# Editing a minibinder against Pseudovibrio DNA primase

The target was DNA primase from Pseudovibrio, or possibly one domain of it.

Target sequence: MRRRFKPKPRIAFQRVARSALLHGDAICRQWLPGGKLSGSEYSVKNPRRMDRRAGSFKINIDTGLWCDFATGEGGRDFISLGAYLFSLSQKQAACNLADMIGVDAYE

Starting minibinder, 83 residues: NGLAVLRELSKRIYASGAERLNAVFQREFMRFMADVQYTDDPDVIRRHAEKALRLTHAQLNPREKRLFERLVREAREFVRRNQ

In silico complex, binder last:
């Protein structure tokens, strides 16, 4: 019997990004060791550049919002953060993050 | 667009070395990012970007205001040229 064609699975970007918010502190400590947490704000040197001033790279561990105020680069979630830090596509970053936090990446 | 202006402005304020202006602006920029986190509506983004600029300006002393106004003009011109 022939297999029925199925639509290719799609990455559940919003679900992965939302699920990551349950693990924001752990994600930041794993990806960006040596930072300081004050309330929701994780401050660290940006590992993608030479940064002599601490705290120019900031992540909100409760929302996944992040910014490097020295360069103006930033993003809306932990998926985009992982894509930035590890030079990954959004799909690759979502899959890697899902594996890290133990959730299914596909809809 | 409003996000592009705020990002360029962040870079310029950071480079200026004006520490109090930088701290005030960073707070208002992070508030802006939270306010528009789940929208792509350009009018909503523009309004919140304008609000972030107004709230930053209102907290500054006269010397800081002069610097901020200059950097805003420069950031807007940069974004306009490179759109």
């Amino acid at each position: 019997m022939r297999r029925r064609f199925k639509p290719k699975p799609r990455i559940a970007f919003q679900r992965v990004a939302r699920s990551a918010l349950l693990h924001g502190d752990a994600i930041c400590r794993q990806w960006l060791p040596g930072g300081k947490l004050s309330g929701s704000e994780y401050s660290v040197k940006n590992p993608r550049r030479m940064d002599r001033r601490a705290g120019s790279f900031k992540i909100n561990i409760d929302t996944g919002l992040w910014c490097d105020f020295a360069t103006g680069e930033g993003g809306r979630d932990f998926i985009s953060l992982g894509a930035y830090l590890f030079s990954l596509s959004q799909k690759q970053a979502a899959c890697n993050l899902a594996d890290m936090i133990g959730v299914d990446a596909y809809e | 667009n409003g996000l592009a202006v705020l990002r360029e402005l962040s870079k310029r304020i950071y480079a200026s070395g004006a520490e109090r202006l930088n701290a005030v602006f960073q707070r208002e920029f992070m508030r802006f990012m939270a306010d528009v986190q789940y929208t792509d509506d350009p009018d909503v983004i523009r309004r919140h970007a304008e609000k972030a600029l107004r709230l930053t300006h209102a907290q500054l002393n006269p010397r800081e205001k002069r610097l901020f106004e200059r950097l805003v003009r420069e950031a807007r011109e940069f974004v306009r040229r490179n759109q």

Every structure and binding outcome here was computed, and none was measured.

The binder laid two helices across the target's strands and loops. On helix 1, Arg7 and Ser10 hydrogen-bonded to the target backbone, Lys11 rested on target Ala70, and Tyr14 lay against target Arg53, Ser56, Phe69 and Ala70. On helix 2, Gln26, Phe29 and Met30 gathered around target Phe69, Met33 covered target Leu65, and Glu19 paired with target Arg53. In the following loop, Gln37, Thr39 and Asp40 engaged target Arg76.

Each round edited the incumbent, the best design so far.

## Round 1: S10M+N22E

Ser10 had hydrogen-bonded to the backbone of target Phe69, while Asn22 on helix 2 had no lasting contact. The edits seemed to leave predicted affinity about where it was, and the starting design stayed.

Met10 nestled against target Cys67, Phe69 and Gly72. Glu22 formed a salt bridge with target Arg53, but Glu19 lost its own, and Gln26 lost a hydrogen bond to target Lys58. Gains and losses may have cancelled.

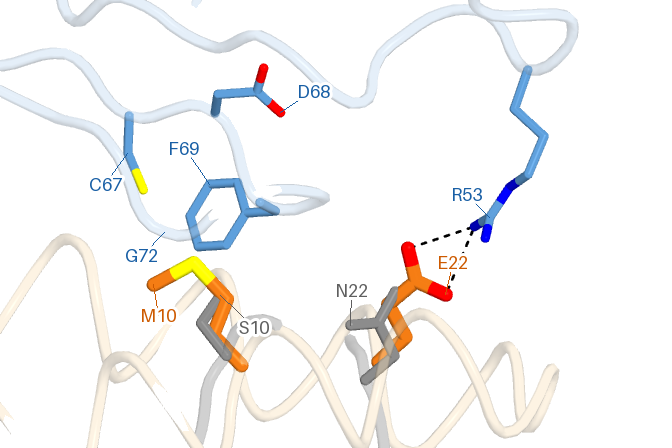
S10M+N22E near target Arg53, Cys67, Phe69 and Gly72, with old side chains gray, new ones orange and target residues blue. Dashes in these pictures mark polar contacts in a single prediction; some don't hold up in repeat predictions, and the text doesn't count them.

## Round 2: Y14Q+Q26V+Q37Y

Tyr14 and Gln26 had flanked target Phe69, while Gln37 had touched target Leu65 and hydrogen-bonded to the backbone at Thr63 and Arg76. This form was predicted to perform far worse than the incumbent and was dropped.

No reliable binding arrangement emerged. Losing the ring at 14 or either glutamine's hydrogen bonds could have been responsible.

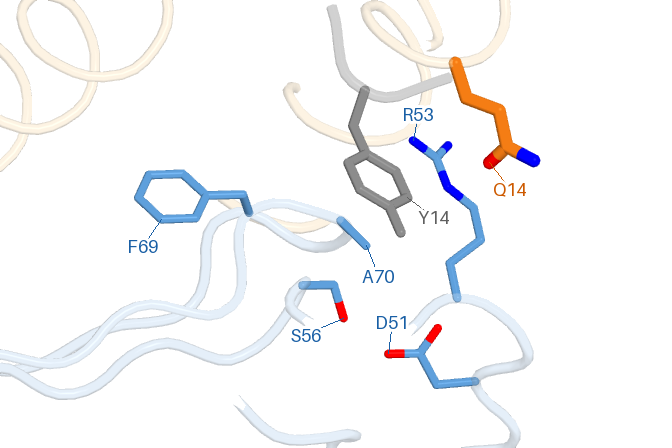
Y14Q overlaid on the earlier pose, near target Arg53, Ser56, Phe69 and Ala70.

## Round 3: S10E+E19D

Ser10 had bonded to the target backbone, and Glu19 had paired with target Arg53. With these edits, the binder was modelled as binding far more loosely, so neither was kept.

Its placement was uncertain. Since round 1 had tolerated losing Glu19's bridge, albeit with a replacement, the likelier problem was a charge at position 10 beside the nonpolar target Phe69.

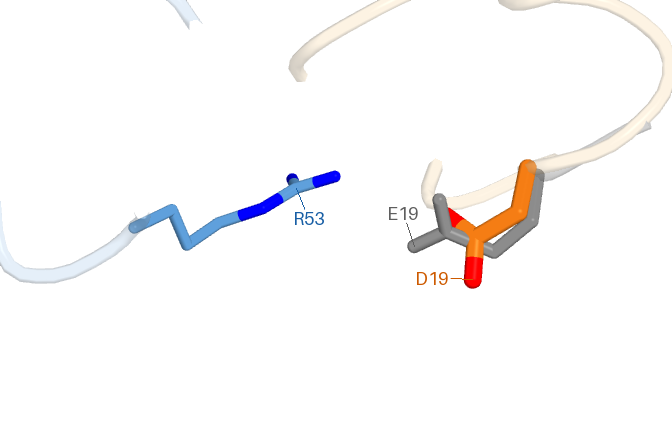
E19D overlaid on the earlier pose, near target Arg53.

## Round 4: Q26L+M33I

Gln26 had contacted target Lys58 and Phe69, and Met33 had covered target Leu65. Built from the incumbent, this variant was computed to be much the weaker binder and was discarded.

It had no dependable pose to inspect. Both replacements were hydrophobic, suggesting that shape or the glutamine's polar tip mattered beyond simple greasiness.

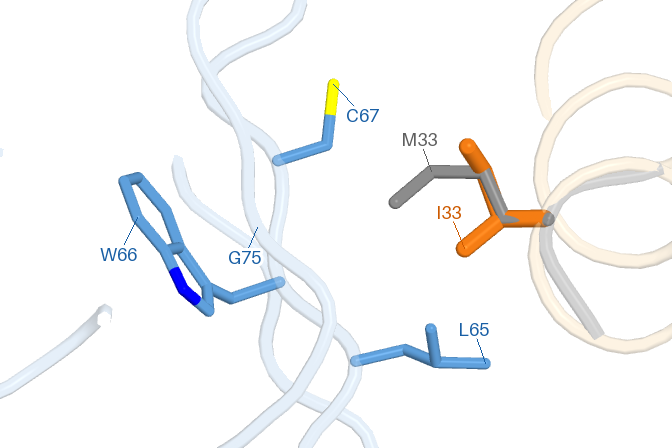
M33I overlaid on the earlier pose, near target Leu65, Trp66 and Cys67.

## Round 5: A23R+A34M+E50R

On helix 2, Ala34 had only grazed target Leu65. Neither Ala23, on that helix, nor Glu50, on helix 3, had a steady partner. Together the edits appeared to raise predicted affinity, and this became the incumbent.

Met34 now sat against target Leu65, plausibly burying more nonpolar surface, although the edits were not tested apart. Neither new arginine made a lasting contact. The links from Glu19 to target Arg53 and from Gln26 to target Lys58 disappeared, so neither seemed essential.

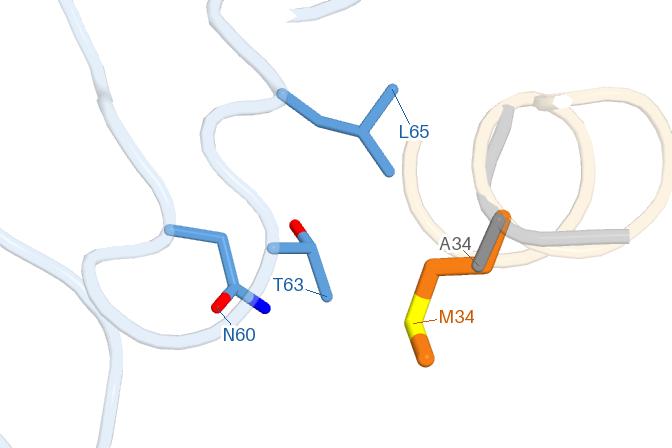
A34M beside target Asn60, Thr63 and Leu65.

## Round 6: Y14K+T39I

Besides its packing, the incumbent's Tyr14 had hydrogen-bonded to target Asp51 and, through its own backbone, to target Arg53. Thr39's backbone had bonded to target Arg76. In prediction, this form fared far worse than the incumbent, which stayed.

The complex could not be modelled with confidence. Lysine probably made a poor substitute for a flat ring, though Ile39 might also have disturbed the binder's loop.

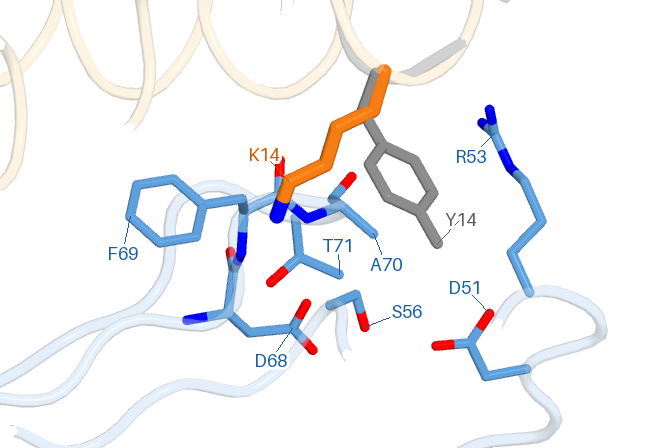
Y14K overlaid on the earlier pose, near target Asp51, Arg53 and Phe69.

## Round 7: R7N+Q37V

Arg7 had rested on target Gly72 and bonded to its backbone, while Gln37 had linked target Thr63 and Arg76. As for this pair, predicted binding was far looser, and it was rejected.

No trustworthy contacts were available. Valine lacked glutamine's reach and hydrogen-bonding amide, a plausible cost that could not be separated from that of Asn7.

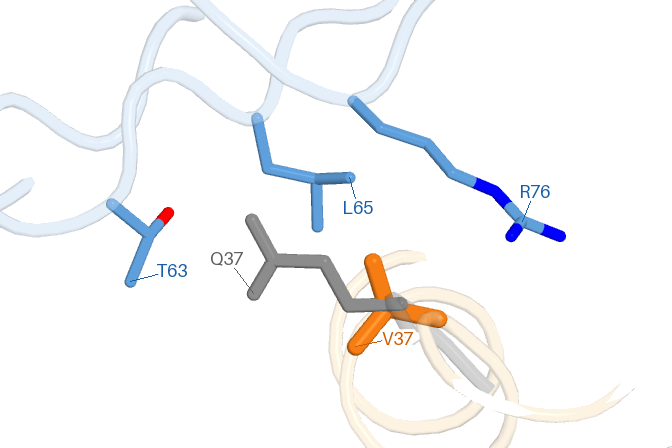
Q37V beside target Thr63, Leu65 and Arg76.

## Round 8: R7T+Y14N+Q37F

Arg7 had touched target Gly72, Tyr14 the loops around target Phe69, and Gln37 the target backbone at Thr63 and Arg76. The resulting variant was expected to be a much weaker binder and was set aside.

It found no convincing position. Removing the ring at 14 and the amide at 37 may have loosened both ends of the interface.

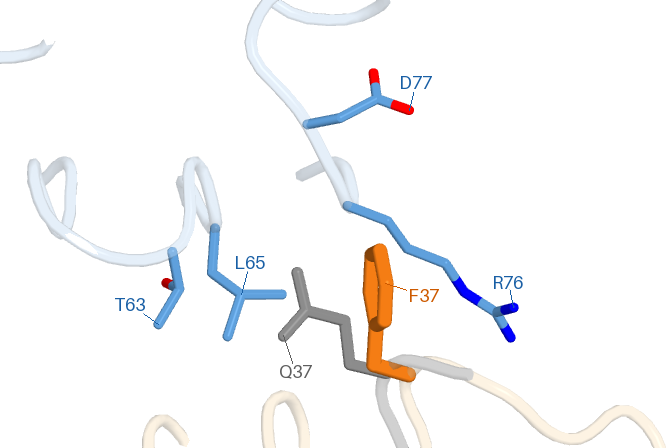
Q37F overlaid on the earlier pose, near target Thr63, Leu65 and Arg76.

## Round 9: Y14W+Q26W

Both original residues had leaned on target Phe69. The tryptophans appeared to leave computed affinity far lower, and the incumbent stood.

The binding geometry was unresolved. Such large rings may have crowded the patch, but whether Trp14 alone would fit remained unknown.

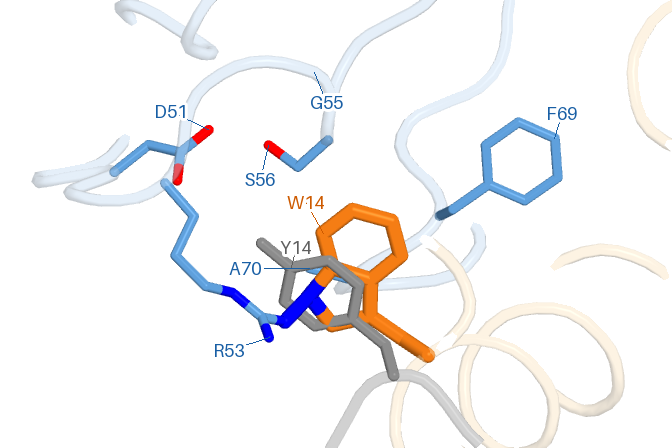
Y14W beside target Asp51, Arg53, Ser56 and Phe69.

## Round 10: R7S+K11H

Arg7 had contacted target Gly72, and Lys11 target Ala70. This form was predicted to perform on a par with the incumbent and was not adopted.

Ser7 preserved both the packing and the hydrogen bond at target Gly72. His11 bonded to the backbone of target Ala70 and touched Thr71, while binder Met33 gained contact with target Cys67. This target loop apparently accepted polar partners without needing their positive charge.

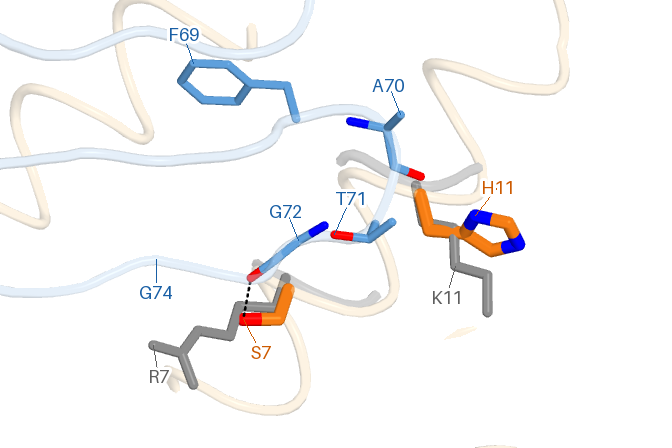
R7S+K11H beside target Ala70, Thr71 and Gly72.

## Round 11: N1D+Q37R+R50E

Gln37 had engaged target Thr63, Leu65 and Arg76, whereas the binder's terminal Asn1 and its Arg50 had no persistent contacts. For this combination, modelled binding was far looser, and nothing was carried forward.

Arg37 retained only the bond from its own backbone to target Arg76, and Asp1 and Glu50 found no steady partners. Met34 gained target Thr63, while Lys11 lost target Ala70. The missing glutamine contacts seemed the likeliest cause, perhaps worsened by positive charge near target Arg76.

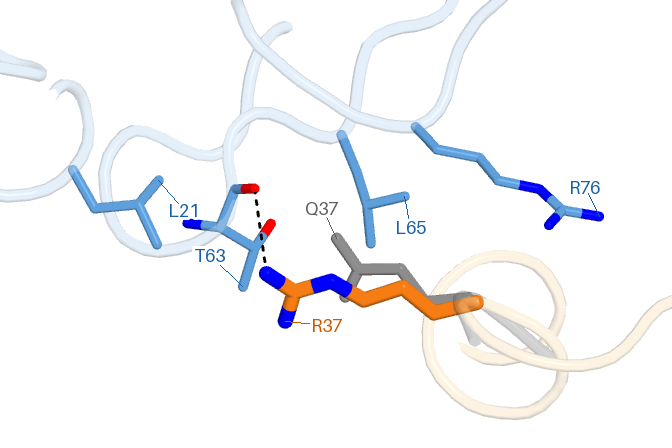
Q37R beside target Thr63, Leu65 and Arg76.

## Round 12: R7H+K11W

Arg7 and Lys11 had lain along the target loop at Gly72 and Ala70. Derived from the incumbent, this variant was by far the weaker predicted binder and was dropped.

It could not be placed reliably. Given the tolerance for Ser7 and His11, bulk seemed a better explanation than lost charge.

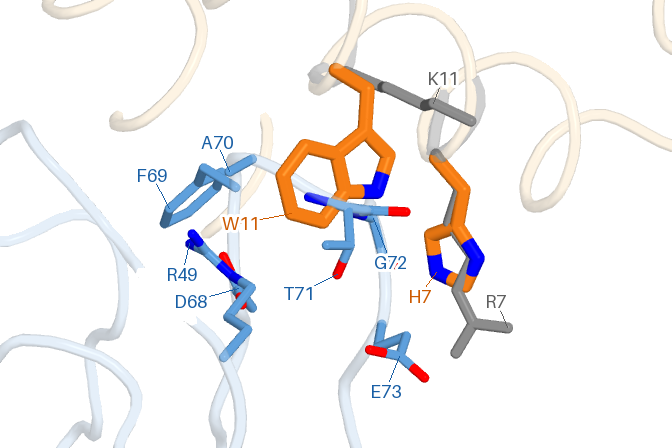
R7H+K11W overlaid on the earlier pose, near target Ala70, Thr71 and Gly72.

## Round 13: Y14R+M30S+D40N

Tyr14 and Met30 had pressed against target Phe69, and Asp40 had formed a salt bridge with target Arg76. The edits seemed to lower predicted affinity sharply, so the incumbent remained.

No credible pose resulted. The changes probably stripped nonpolar cover and removed a charge pair, with each one's share unknown.

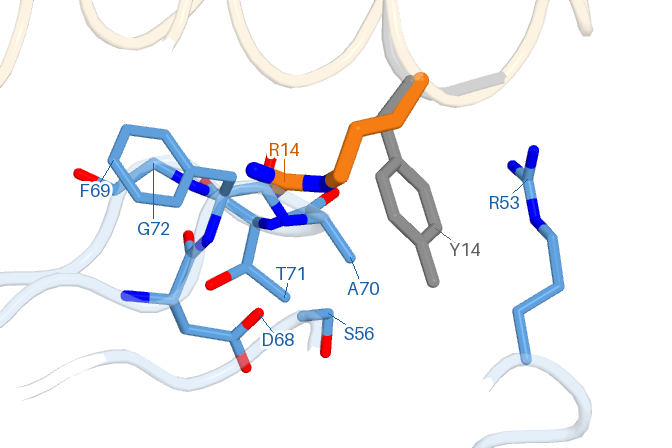
Y14R overlaid on the earlier pose, near target Arg53, Ser56 and Phe69.

## Round 14: E19R+M34E

Glu19 no longer had a steady partner, and Met34 had rested on target Leu65. This form was computed to perform better than the incumbent and replaced it.

Glu34 still lay against target Leu65, Arg19 made no lasting contact, and Lys11 lost target Ala70. These contacts did not explain the gain, though they suggested that glutamate's carbon stem could supply the packing at 34.

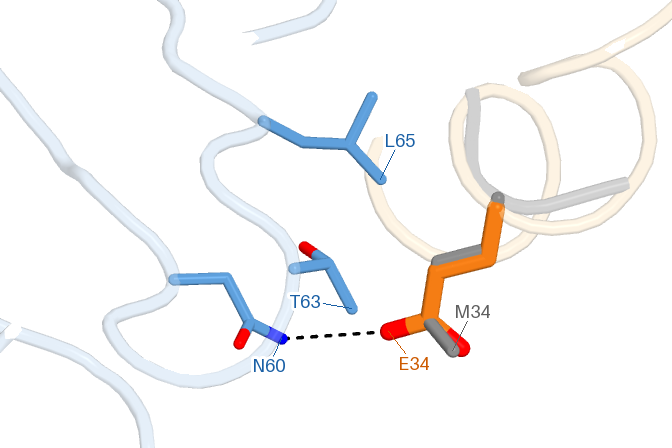
M34E beside target Asn60, Thr63 and Leu65.

## Round 15: S10M+A52M

Ser10 had bonded to the backbone of target Phe69, while Ala52 on helix 3 had no regular contact. With both methionines, the binder was predicted to bind more tightly and became the incumbent.

Met10 again covered target Cys67, Phe69 and Gly72, and binder Phe25 now reached target Phe69. Arg7 lost its bond to target Gly72, and Phe29 left target Cys67. Fuller nonpolar packing plausibly helped, but S10M had brought no net gain in round 1. The different background, the absence of Glu22, or Met52, which had no steady target contact, might have made the difference.

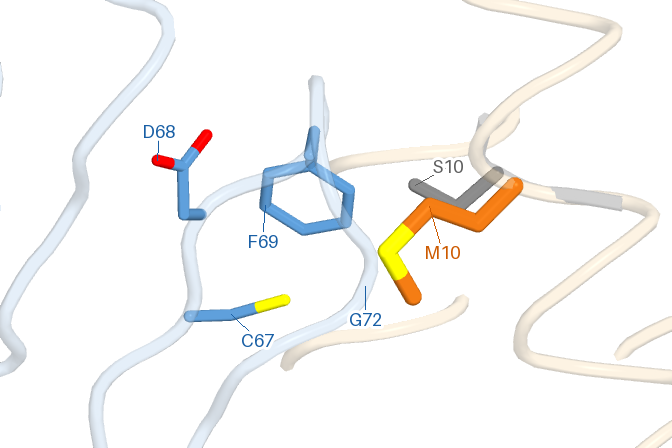
S10M beside target Cys67, Asp68, Phe69 and Gly72.

## Round 16: E34L+V36E

Glu34 had lain against target Thr63 and Leu65, and Val36, ending helix 2, had just brushed target Arg76. Built from the new incumbent, this variant was modelled as much the weaker binder and was rejected.

Leu34 kept only target Leu65. Glu36 gained a salt bridge with target Arg76, Tyr14 regained bonds to target Asp51 and Arg53, and Gln26 touched target Lys58. However, Gln37 lost its hold on target Leu65 and on the backbone of Thr63 and Arg76. The new bridge may have displaced more valuable contacts.

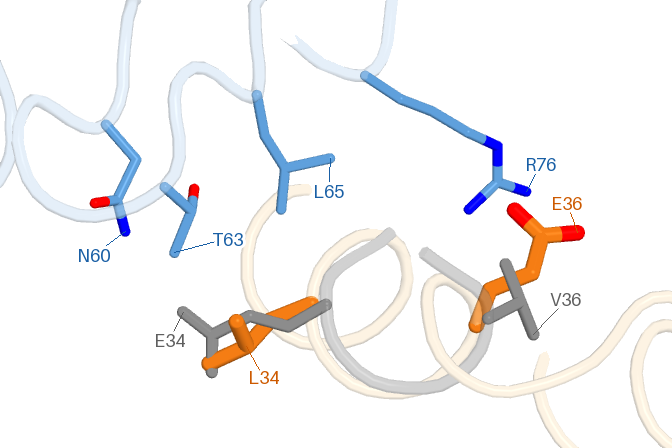
E34L+V36E beside target Thr63, Leu65 and Arg76.

## Round 17: R7S+Q26F

Arg7 had touched target Gly72 and bonded to the backbone of Thr71, while Gln26 had leaned on target Phe69. The edits appeared to leave expected affinity far lower and were not kept.

The pose was unreliable. Because Ser7 had been tolerated in round 10, suspicion fell on Phe26, whose ring may have crowded target Phe69.

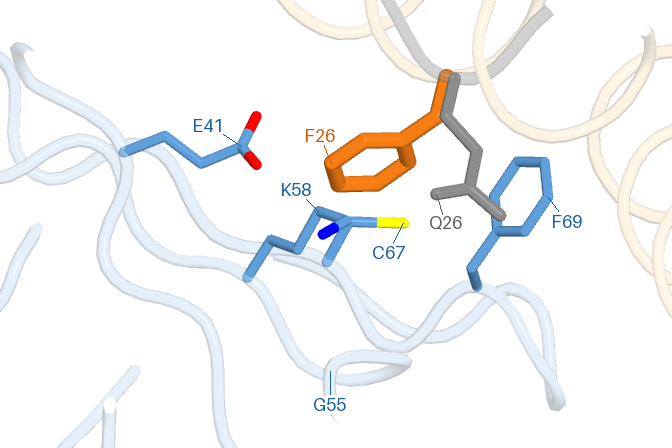
Q26F beside target Lys58, Cys67 and Phe69.

## The final design

The best design came from round 15 and carried S10M+E19R+A23R+A34E+E50R+A52M. Its predicted binding was far better than the starting design's, and its interface was modelled with confidence.

Final sequence: NGLAVLRELMKRIYASGARRLNRVFQREFMRFMEDVQYTDDPDVIRRHARKMLRLTHAQLNPREKRLFERLVREAREFVRRNQ

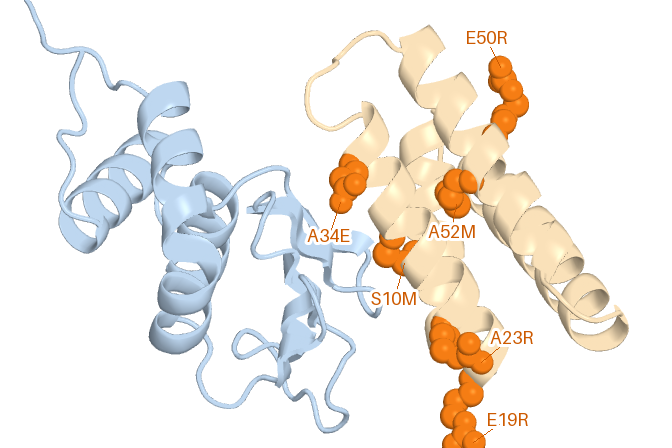
The final complex, with the target pale blue, the binder pale orange and side chains that differ from the start as orange spheres.

## What this target wanted

The predictions favored close nonpolar cover of target Phe69 and Leu65. Binder Met10, Tyr14, Phe25, Gln26, Phe29 and Met30 surrounded the former, and Met30, Met33 and Glu34 met the latter. They also favored Gln37 bonding to the target backbone, with Thr39's backbone and the acidic Asp40 holding target Arg76. Binder positions 7 and 11 accepted the polar pairs arginine and lysine or serine and histidine.

Every variant replacing Tyr14, Gln26 or Gln37 was predicted to bind far worse, although each carried other edits too. The predictions therefore favored keeping those residues and, more tentatively, avoiding an acid at 10, large rings at 11 or 26, and any new salt bridge that came at the expense of Gln37's contacts.